Reading mutations in an antibody against ClpS

The target is the bacterial ATP-dependent Clp protease adapter protein ClpS: MAKEQSATKERQHTNLREPRRYKVTIYNDDFTTMEFVVKILTQVFFKSETEAEALMLQVHHSDKAVVGIYSYDVATSKVRKATNMAREEGFPLRLTVEPEE

The starting binder is an antibody Fv: VH: DVQLQESGPSLVKPSQTLSLTCSVTGDSLNVGYWSWIRKFPGNRLEYMGYVYDPTDPAYNPSLKSRISITRDTSKNQYYLDLNSVTTEDTATYYCANMTNPYWGQGTLVTVSA VL: DIVLTQSPATLSVTPGNSVSLSCRASQSVRSTLHWYQQKSHESPRLLIKAVSQRLSGIPSRFSGSGSGTDFTLSINSVETEDFGMYFCQQARPGQYTFGGGTKLEIK

Folding the sequences together gives this model.
Amino acid sequence: MAKEQSATKERQHTNLREPRRYKVTIYNDDFTTMEFVVKILTQVFFKSETEAEALMLQVHHSDKAVVGIYSYDVATSKVRKATNMAREEGFPLRLTVEPEE
Amino acid sequence: DVQLQESGPSLVKPSQTLSLTCSVTGDSLNVGYWSWIRKFPGNRLEYMGYVYDPTDPAYNPSLKSRISITRDTSKNQYYLDLNSVTTEDTATYYCANMTNPYWGQGTLVTVSA
Amino acid sequence: DIVLTQSPATLSVTPGNSVSLSCRASQSVRSTLHWYQQKSHESPRLLIKAVSQRLSGIPSRFSGSGSGTDFTLSINSVETEDFGMYFCQQARPGQYTFGGGTKLEIK
């Protein structure tokens, strides 16, 4: 499922009016601090402090949380920014970009 | 129950490309940092690099001109290619996911004429 | 690149005695310094993450301390199963590096 997208779209009947939507998921790990997760959610994903704390707790309790749904270009750009910030701090924060289905 | 297993040749001649496969079971390659690490005779460890799906691979600068780490998510495998090897590339090669971490058992590769 | 210098290279100890292993970083790694053990014919095993956080199942005789550039792994009352290689490892900025290792051997 996760890798089904964009395989061959050039001659298929696709609706080019609606950009394909992608969900961004953030995953729990044993190294990244809760404070840093909130920082990512507020600065990269533009969540309010209240929303960011709720999502961070969901990641902690449920191992992951969907943090946003975007076009492919926006999703990958946000994930690259979050990843760069995490690597600068030495955290192995994991995010994925998968088609919304 | 995550398992990583290295496979590939145990002997490679100088100037050739060393190619190894890591087969992963119990986890998806779509999530996480999938790495190669080697241990030289004398017990020194060297981190070689990783693949991470949403971004470009990252490599140890000392290897950047010779190394390629790639993956095939349909086979749940990722790969190391190290070009232009010399006898100084003789080492035990580990695949690893540094997030938990998980390590393979390691495979000794000898570079010899 | 951040260089991790471990000392001593070899440490001989009689079981029951305590030891301290040093790891010094060329630049601050804050608290992203981790300790691994590697016994003969085994893969490395994470003992302590983030300077001082012992992983589940690691005996309480292992402890870590330090900050910034100077870090210590302490083993109180060394047991025969503790002999092997010990490595420090850091992940800032986005590049994993290992120290040169300390071999803990029986005296």

Binder residues carry HC or LC, for heavy or light chain, and unlabelled residues belong to the target. Numbering runs sequentially along each chain. Every structure and outcome here comes from computation, with nothing measured.

The site includes a helix bearing V79, R80, T83, R87, E88 and E89, a loop from G90 to L93, a strand starting at R94, and another loop carrying D30 and F31. Initially the heavy chain covers the strand and part of the helix, while the light chain meets the helix end and F31.

Does the mutant with HC Y33->F and LC P93->N lose affinity? No, it is predicted to gain a great deal, and becomes the current lead. In CDR-H1, HC F33 gives up a hydrogen bond to the L93 backbone, keeps P92 and R94, and adds packing on R87. In CDR-L3, LC N93 forms backbone hydrogen bonds with R87 and E88, plausibly helped by an amide hydrogen that proline lacks. Either mutation could carry the gain.

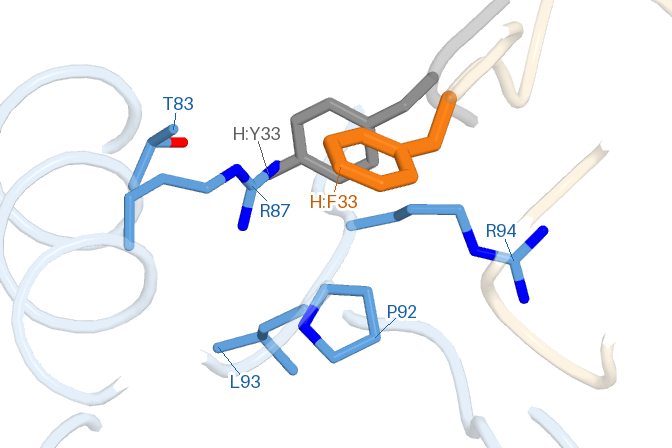
HC Y33->F near R87, P92, L93 and R94, with the old side chain gray, the new one orange and target residues blue. The close-ups each come from a single predicted structure, whose polar contacts are dashed; the text counts only contacts that most of the models share.

Is there any binding benefit from HC F33->Y with HC N100->R? None; the pair is a predicted liability. HC Y33 regains the L93 bond but leaves R87. In CDR-H3, HC R100 lands near the like-charged R94, and neighbouring contacts with D30 and F31 disappear. Repulsion may contribute in this pose.

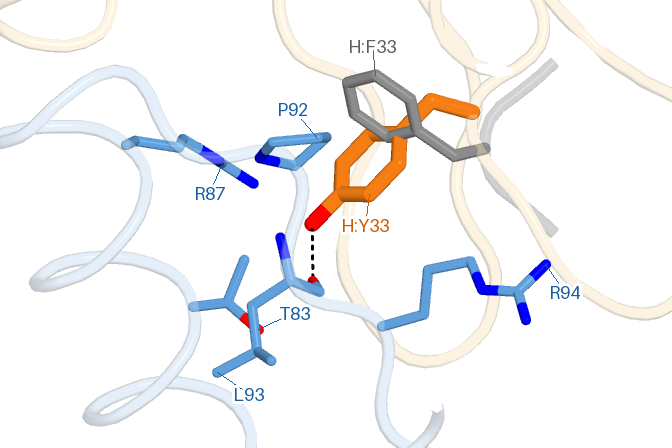
HC F33->Y beside R87, P92, L93 and R94.

After HC V31->W, HC P54->E and LC A91->L, how well does the antibody bind? The prediction is far less well, with no reliable pose. The original side chains rest against Y27 and R94, V79, and G90 respectively. Added bulk or a charge beside V79 could interfere, but the cause is unresolved.

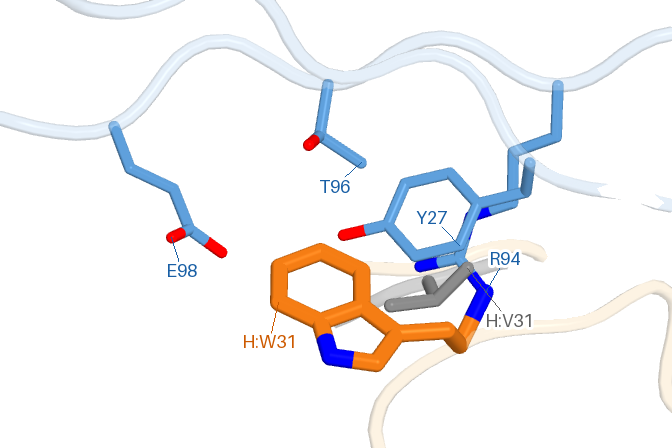
HC V31->W with Y27, R94 and T96.

Do HC T55->Q and LC G94->Y improve or worsen binding? They worsen it sharply in the model. HC Q55, in CDR-H2, packs on T83, which threonine only grazed. LC Y94 keeps the backbone bond to R87 and adds hydrogen bonds to N84. These extra contacts do not explain the loss.

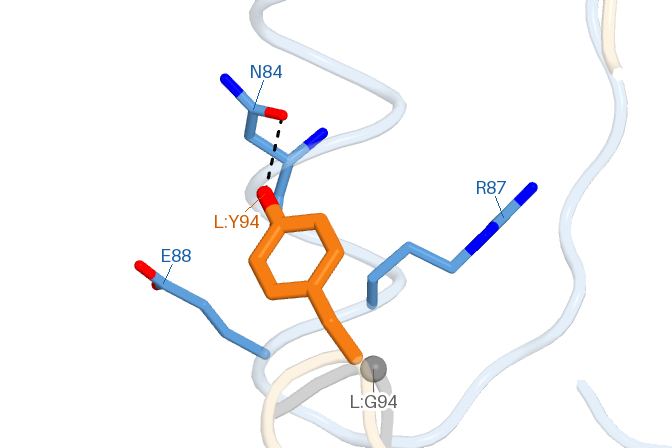
LC G94->Y near N84, R87 and E88.

Do HC N100->Y and LC Y96->W cost affinity? Yes, the predicted loss is large. HC Y100 hydrogen-bonds to R94 and LC W96 packs on R87, but HC T99 loses D30 and P92, and HC P101 loses F31. The larger rings may displace CDR-H3.

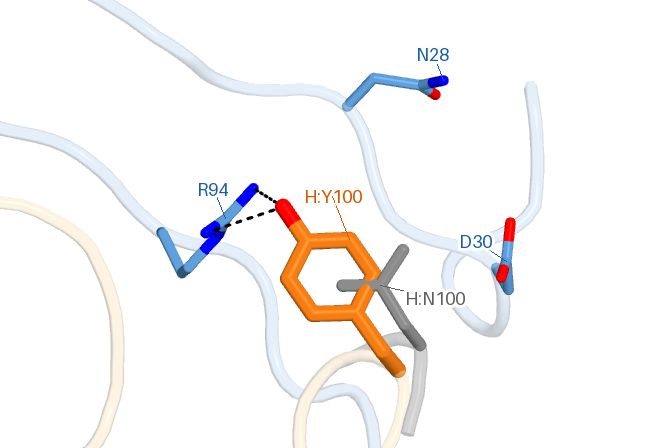
HC N100->Y among N28, D30 and R94.

Does anything come of HC Y50->H with LC A91->Y? No benefit and no harm are predicted. HC H50 loses a faint touch on R87. LC Y91 trades G90 for R87, F91 and P92, while the following CDR-L3 residues lose contacts with R87, E88 and E89. Gains and losses seem to cancel.

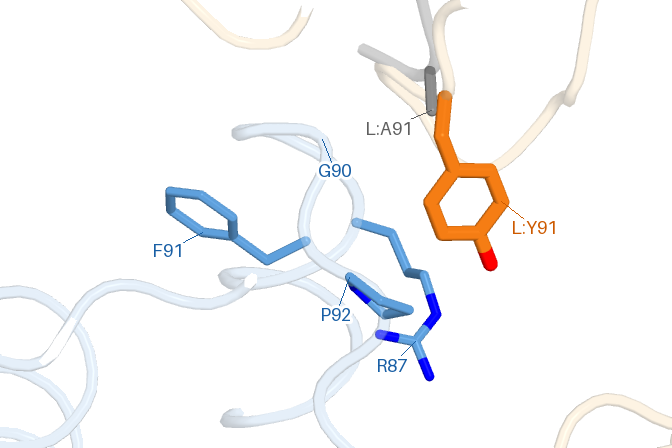
LC A91->Y with R87, G90, F91 and P92.

How does the binder fare after HC N30->T, HC M98->E and HC N100->R? Better, by prediction, and this mutant becomes the current lead. HC T30 only brushes T96, as asparagine did. HC E98 and HC R100 replace marginal contacts with salt bridges to R87 and D30 respectively, so complementary charge is the likely explanation. Notice that this same arginine previously sat near R94: its partner seems to depend on the accompanying residues.

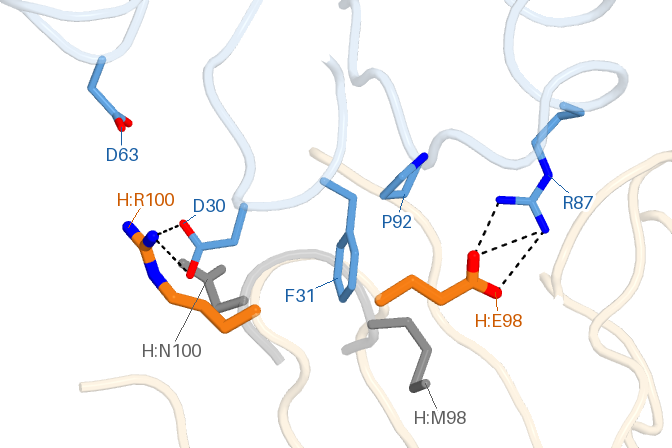
HC N100->R and HC M98->E with D30, F31, D63 and R87.

Do HC V31->A and HC R100->N help or hurt? They hurt predicted binding greatly. HC A31 keeps R94 and T96 but loses Y27, and HC N100 cannot maintain the D30 salt bridge. That fits a useful role for the arginine, although it is not tested alone.

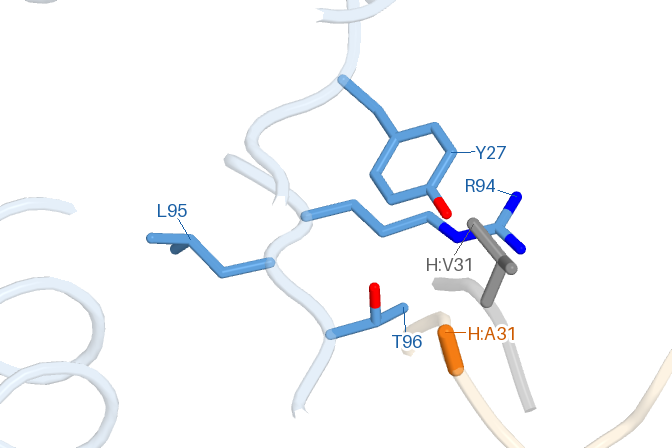
HC V31->A beside Y27, R94 and T96.

Is affinity lost with HC G32->R, HC P54->M and LC R30->H? Yes, heavily, according to the prediction. HC R32 brings positive charge against R94, which glycine barely met. HC M54 still packs on V79, while LC H30, in CDR-L1, drops the E89 salt bridge. Both charge changes look unfavourable.

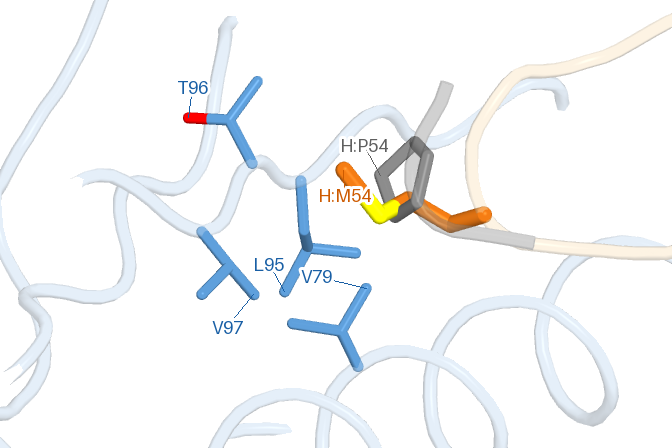
HC P54->M near V79, L95 and V97.

Is there a benefit from HC D56->R with HC T99->I? None; they are a large predicted liability. HC D56 lies at the edge of R80, whereas HC R56 finds no lasting partner. HC I99 preserves threonine's contacts with D29, D30 and R94. Removing an acid near R80 may matter, as may the loss of the LC N93 bond to R87.

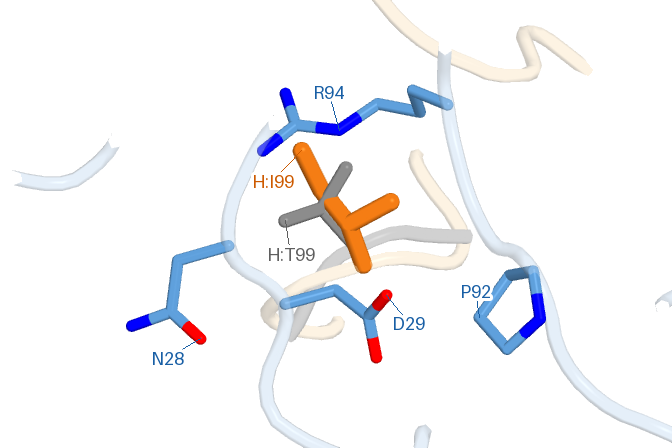
HC T99->I among N28, D29, P92 and R94.

With HC Y52->L, HC T99->V and LC T32->W, how good is binding? It is expected to be far poorer, and no dependable pose emerges. In the current lead, HC Y52 hydrogen-bonds to T83 and the L95 backbone, which a leucine side chain cannot do. HC T99 meets D29, D30 and R94, and LC T32 lies against F91, so several contacts are at risk together.

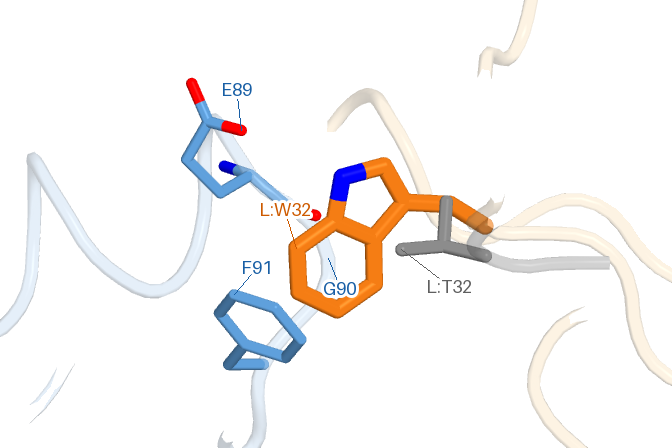
LC T32->W laid onto the current lead's pose, with E89, G90 and F91.

Do HC V31->L, HC F33->G and LC R30->K strengthen or weaken binding? They weaken it in the model. HC L31 keeps Y27 and R94 but loses T96, and LC K30 retains the E89 bridge. HC G33 abandons T83, R87 and P92, and the HC E98 bridge to R87 also goes. The ring may help organise that patch.

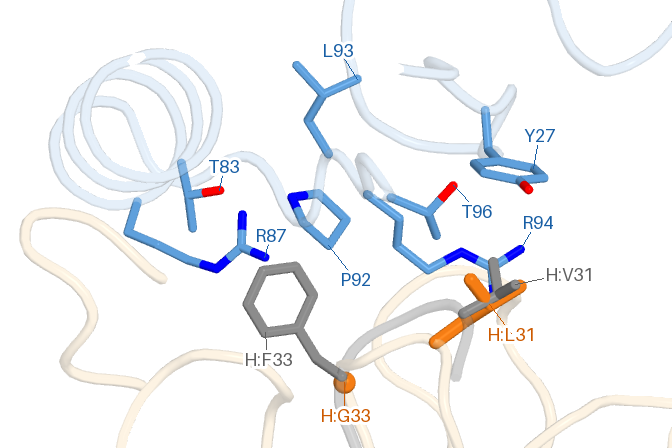
HC V31->L and HC F33->G with Y27, T83, R87, P92 and R94.

Does affinity fall with HC T30->S, LC R30->K and LC R92->Y? Yes, the computed drop is steep. HC S30 stays marginal at T96, but neither LC K30 nor LC Y92 keeps its predecessor's salt bridge to E89. Leaving that acid without either partner is a plausible cost.

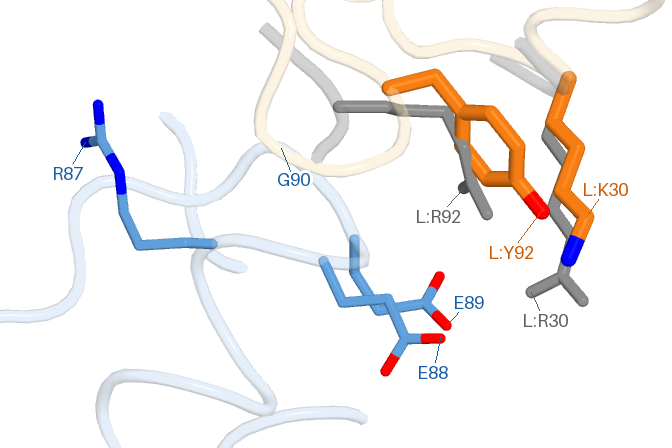
LC R92->Y and LC R30->K near E88 and E89.

Is anything gained from HC Y52->L with HC R100->E? No, they are a severe predicted liability, leaving the pose uncertain. Leucine again removes the hydroxyl serving T83 and L95, and glutamate puts negative charge where arginine paired with D30. Either could be damaging.

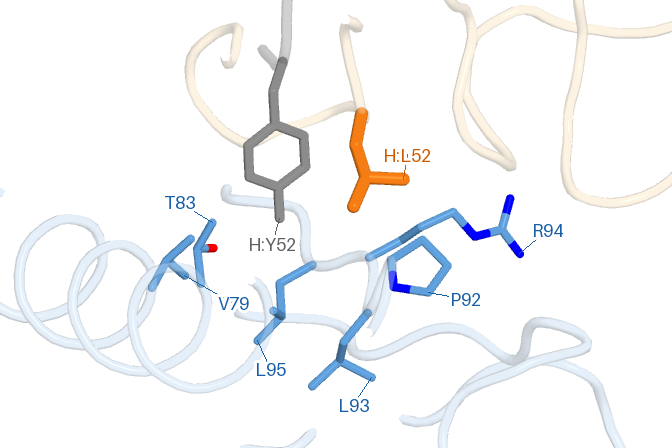
HC Y52->L laid onto the current lead's pose, with T83, L93 and L95.

After LC R92->K and LC G94->Y, how well does it bind? Far less well, the model suggests. LC K92 loses E89, while LC Y94 adds contacts with N84 and E88. Both mutants with this tyrosine fare badly despite its new contacts, hinting that the loop prefers glycine's flexibility.

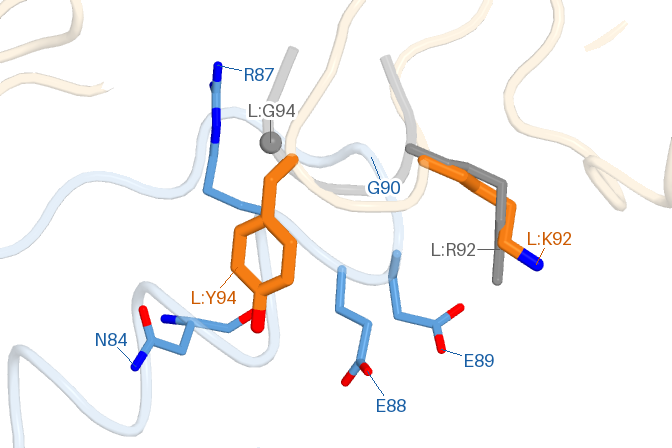
LC G94->Y and LC R92->K with N84, R87, E88 and E89.

Do HC F33->Y and LC R92->K improve or worsen binding? Neither; the prediction looks neutral. HC Y33 keeps T83, R87 and P92 and adds L93 and R94, while LC K92 again loses E89. Either that bridge is dispensable here or the tyrosine compensates.

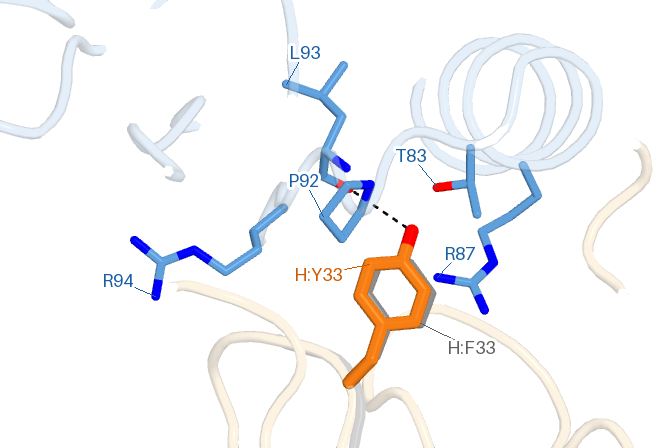
HC F33->Y with T83, R87, P92, L93 and R94.

Do HC V31->L and LC A91->K give up affinity? Yes, a great deal is predicted to go, and no trustworthy pose remains. Valine fitted against Y27, R94 and T96, and alanine against G90. Leucine has kept a pose before, so suspicion leans toward the lysine, a long cation close to R87.

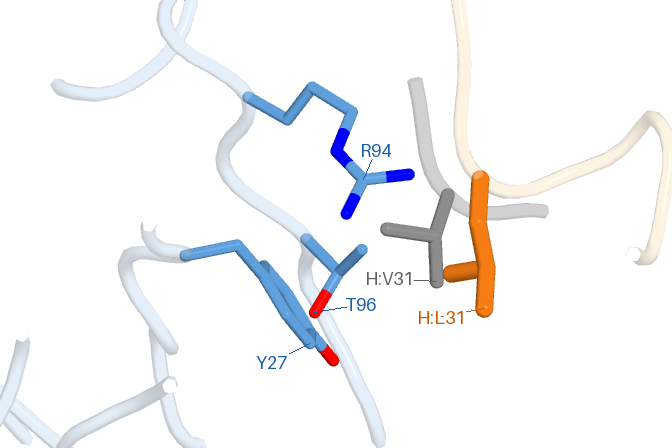
HC V31->L beside Y27, R94 and T96.

Is there any benefit from HC V31->G with LC A91->G? Yes, a predicted benefit, making this the current lead. Both glycines give up packing and merely skim the target. However, the backbones of HC S28 and HC T30 now hydrogen-bond to R94, and HC Y52 reaches the L93 backbone. Glycine may let the loops settle differently, though neither mutation is isolated.

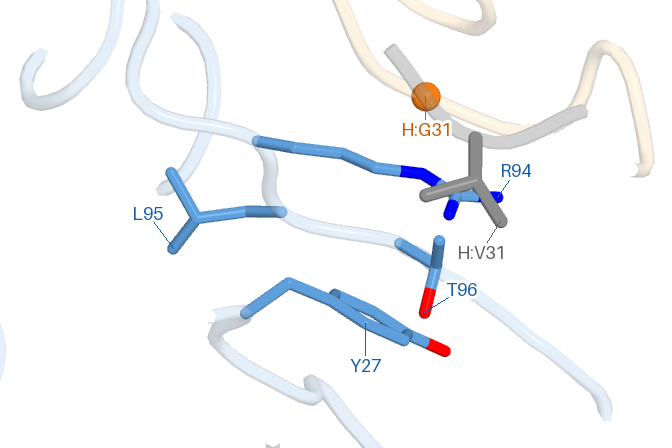
HC V31->G with Y27, R94, L95 and T96.

That mutant is the best overall, with a confidently modelled interface and predicted binding far better than at the start. It carries HC N30->T, HC V31->G, HC Y33->F, HC M98->E, HC N100->R, LC A91->G and LC P93->N.

Its sequence is: VH: DVQLQESGPSLVKPSQTLSLTCSVTGDSLTGGFWSWIRKFPGNRLEYMGYVYDPTDPAYNPSLKSRISITRDTSKNQYYLDLNSVTTEDTATYYCANETRPYWGQGTLVTVSA VL: DIVLTQSPATLSVTPGNSVSLSCRASQSVRSTLHWYQQKSHESPRLLIKAVSQRLSGIPSRFSGSGSGTDFTLSINSVETEDFGMYFCQQGRNGQYTFGGGTKLEIK

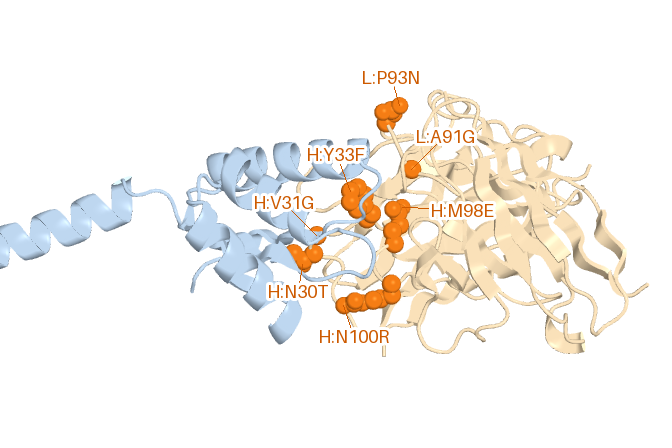
The whole final complex, with the target pale blue, the binder pale orange and side chains that differ from the start as orange spheres.

So what does ClpS want? The predictions favour matched charges: HC E98 for R87, HC R100 for D30 and D63, HC D27 for R94, and a basic light-chain partner for E89, here LC R92. They favour an aromatic ring at HC 33 over T83, R87 and P92, and tyrosine at HC 52 to bond with the L93 and L95 backbone. HC P101, LC H34, LC L46 and LC K49 enclose F31.

Backbone contacts also feature, with CDR-H1 meeting R94, HC T99 meeting D30, and LC N93 and LC G94 meeting E88 and R87. The models prefer glycines together at HC 31 and LC 91, and disfavour mutants that put positive charge beside R94, tyrosine at LC 94 or leucine at HC 52, or that strip E89 of both partners. Since every mutant combines changes, these preferences remain inferences about each position.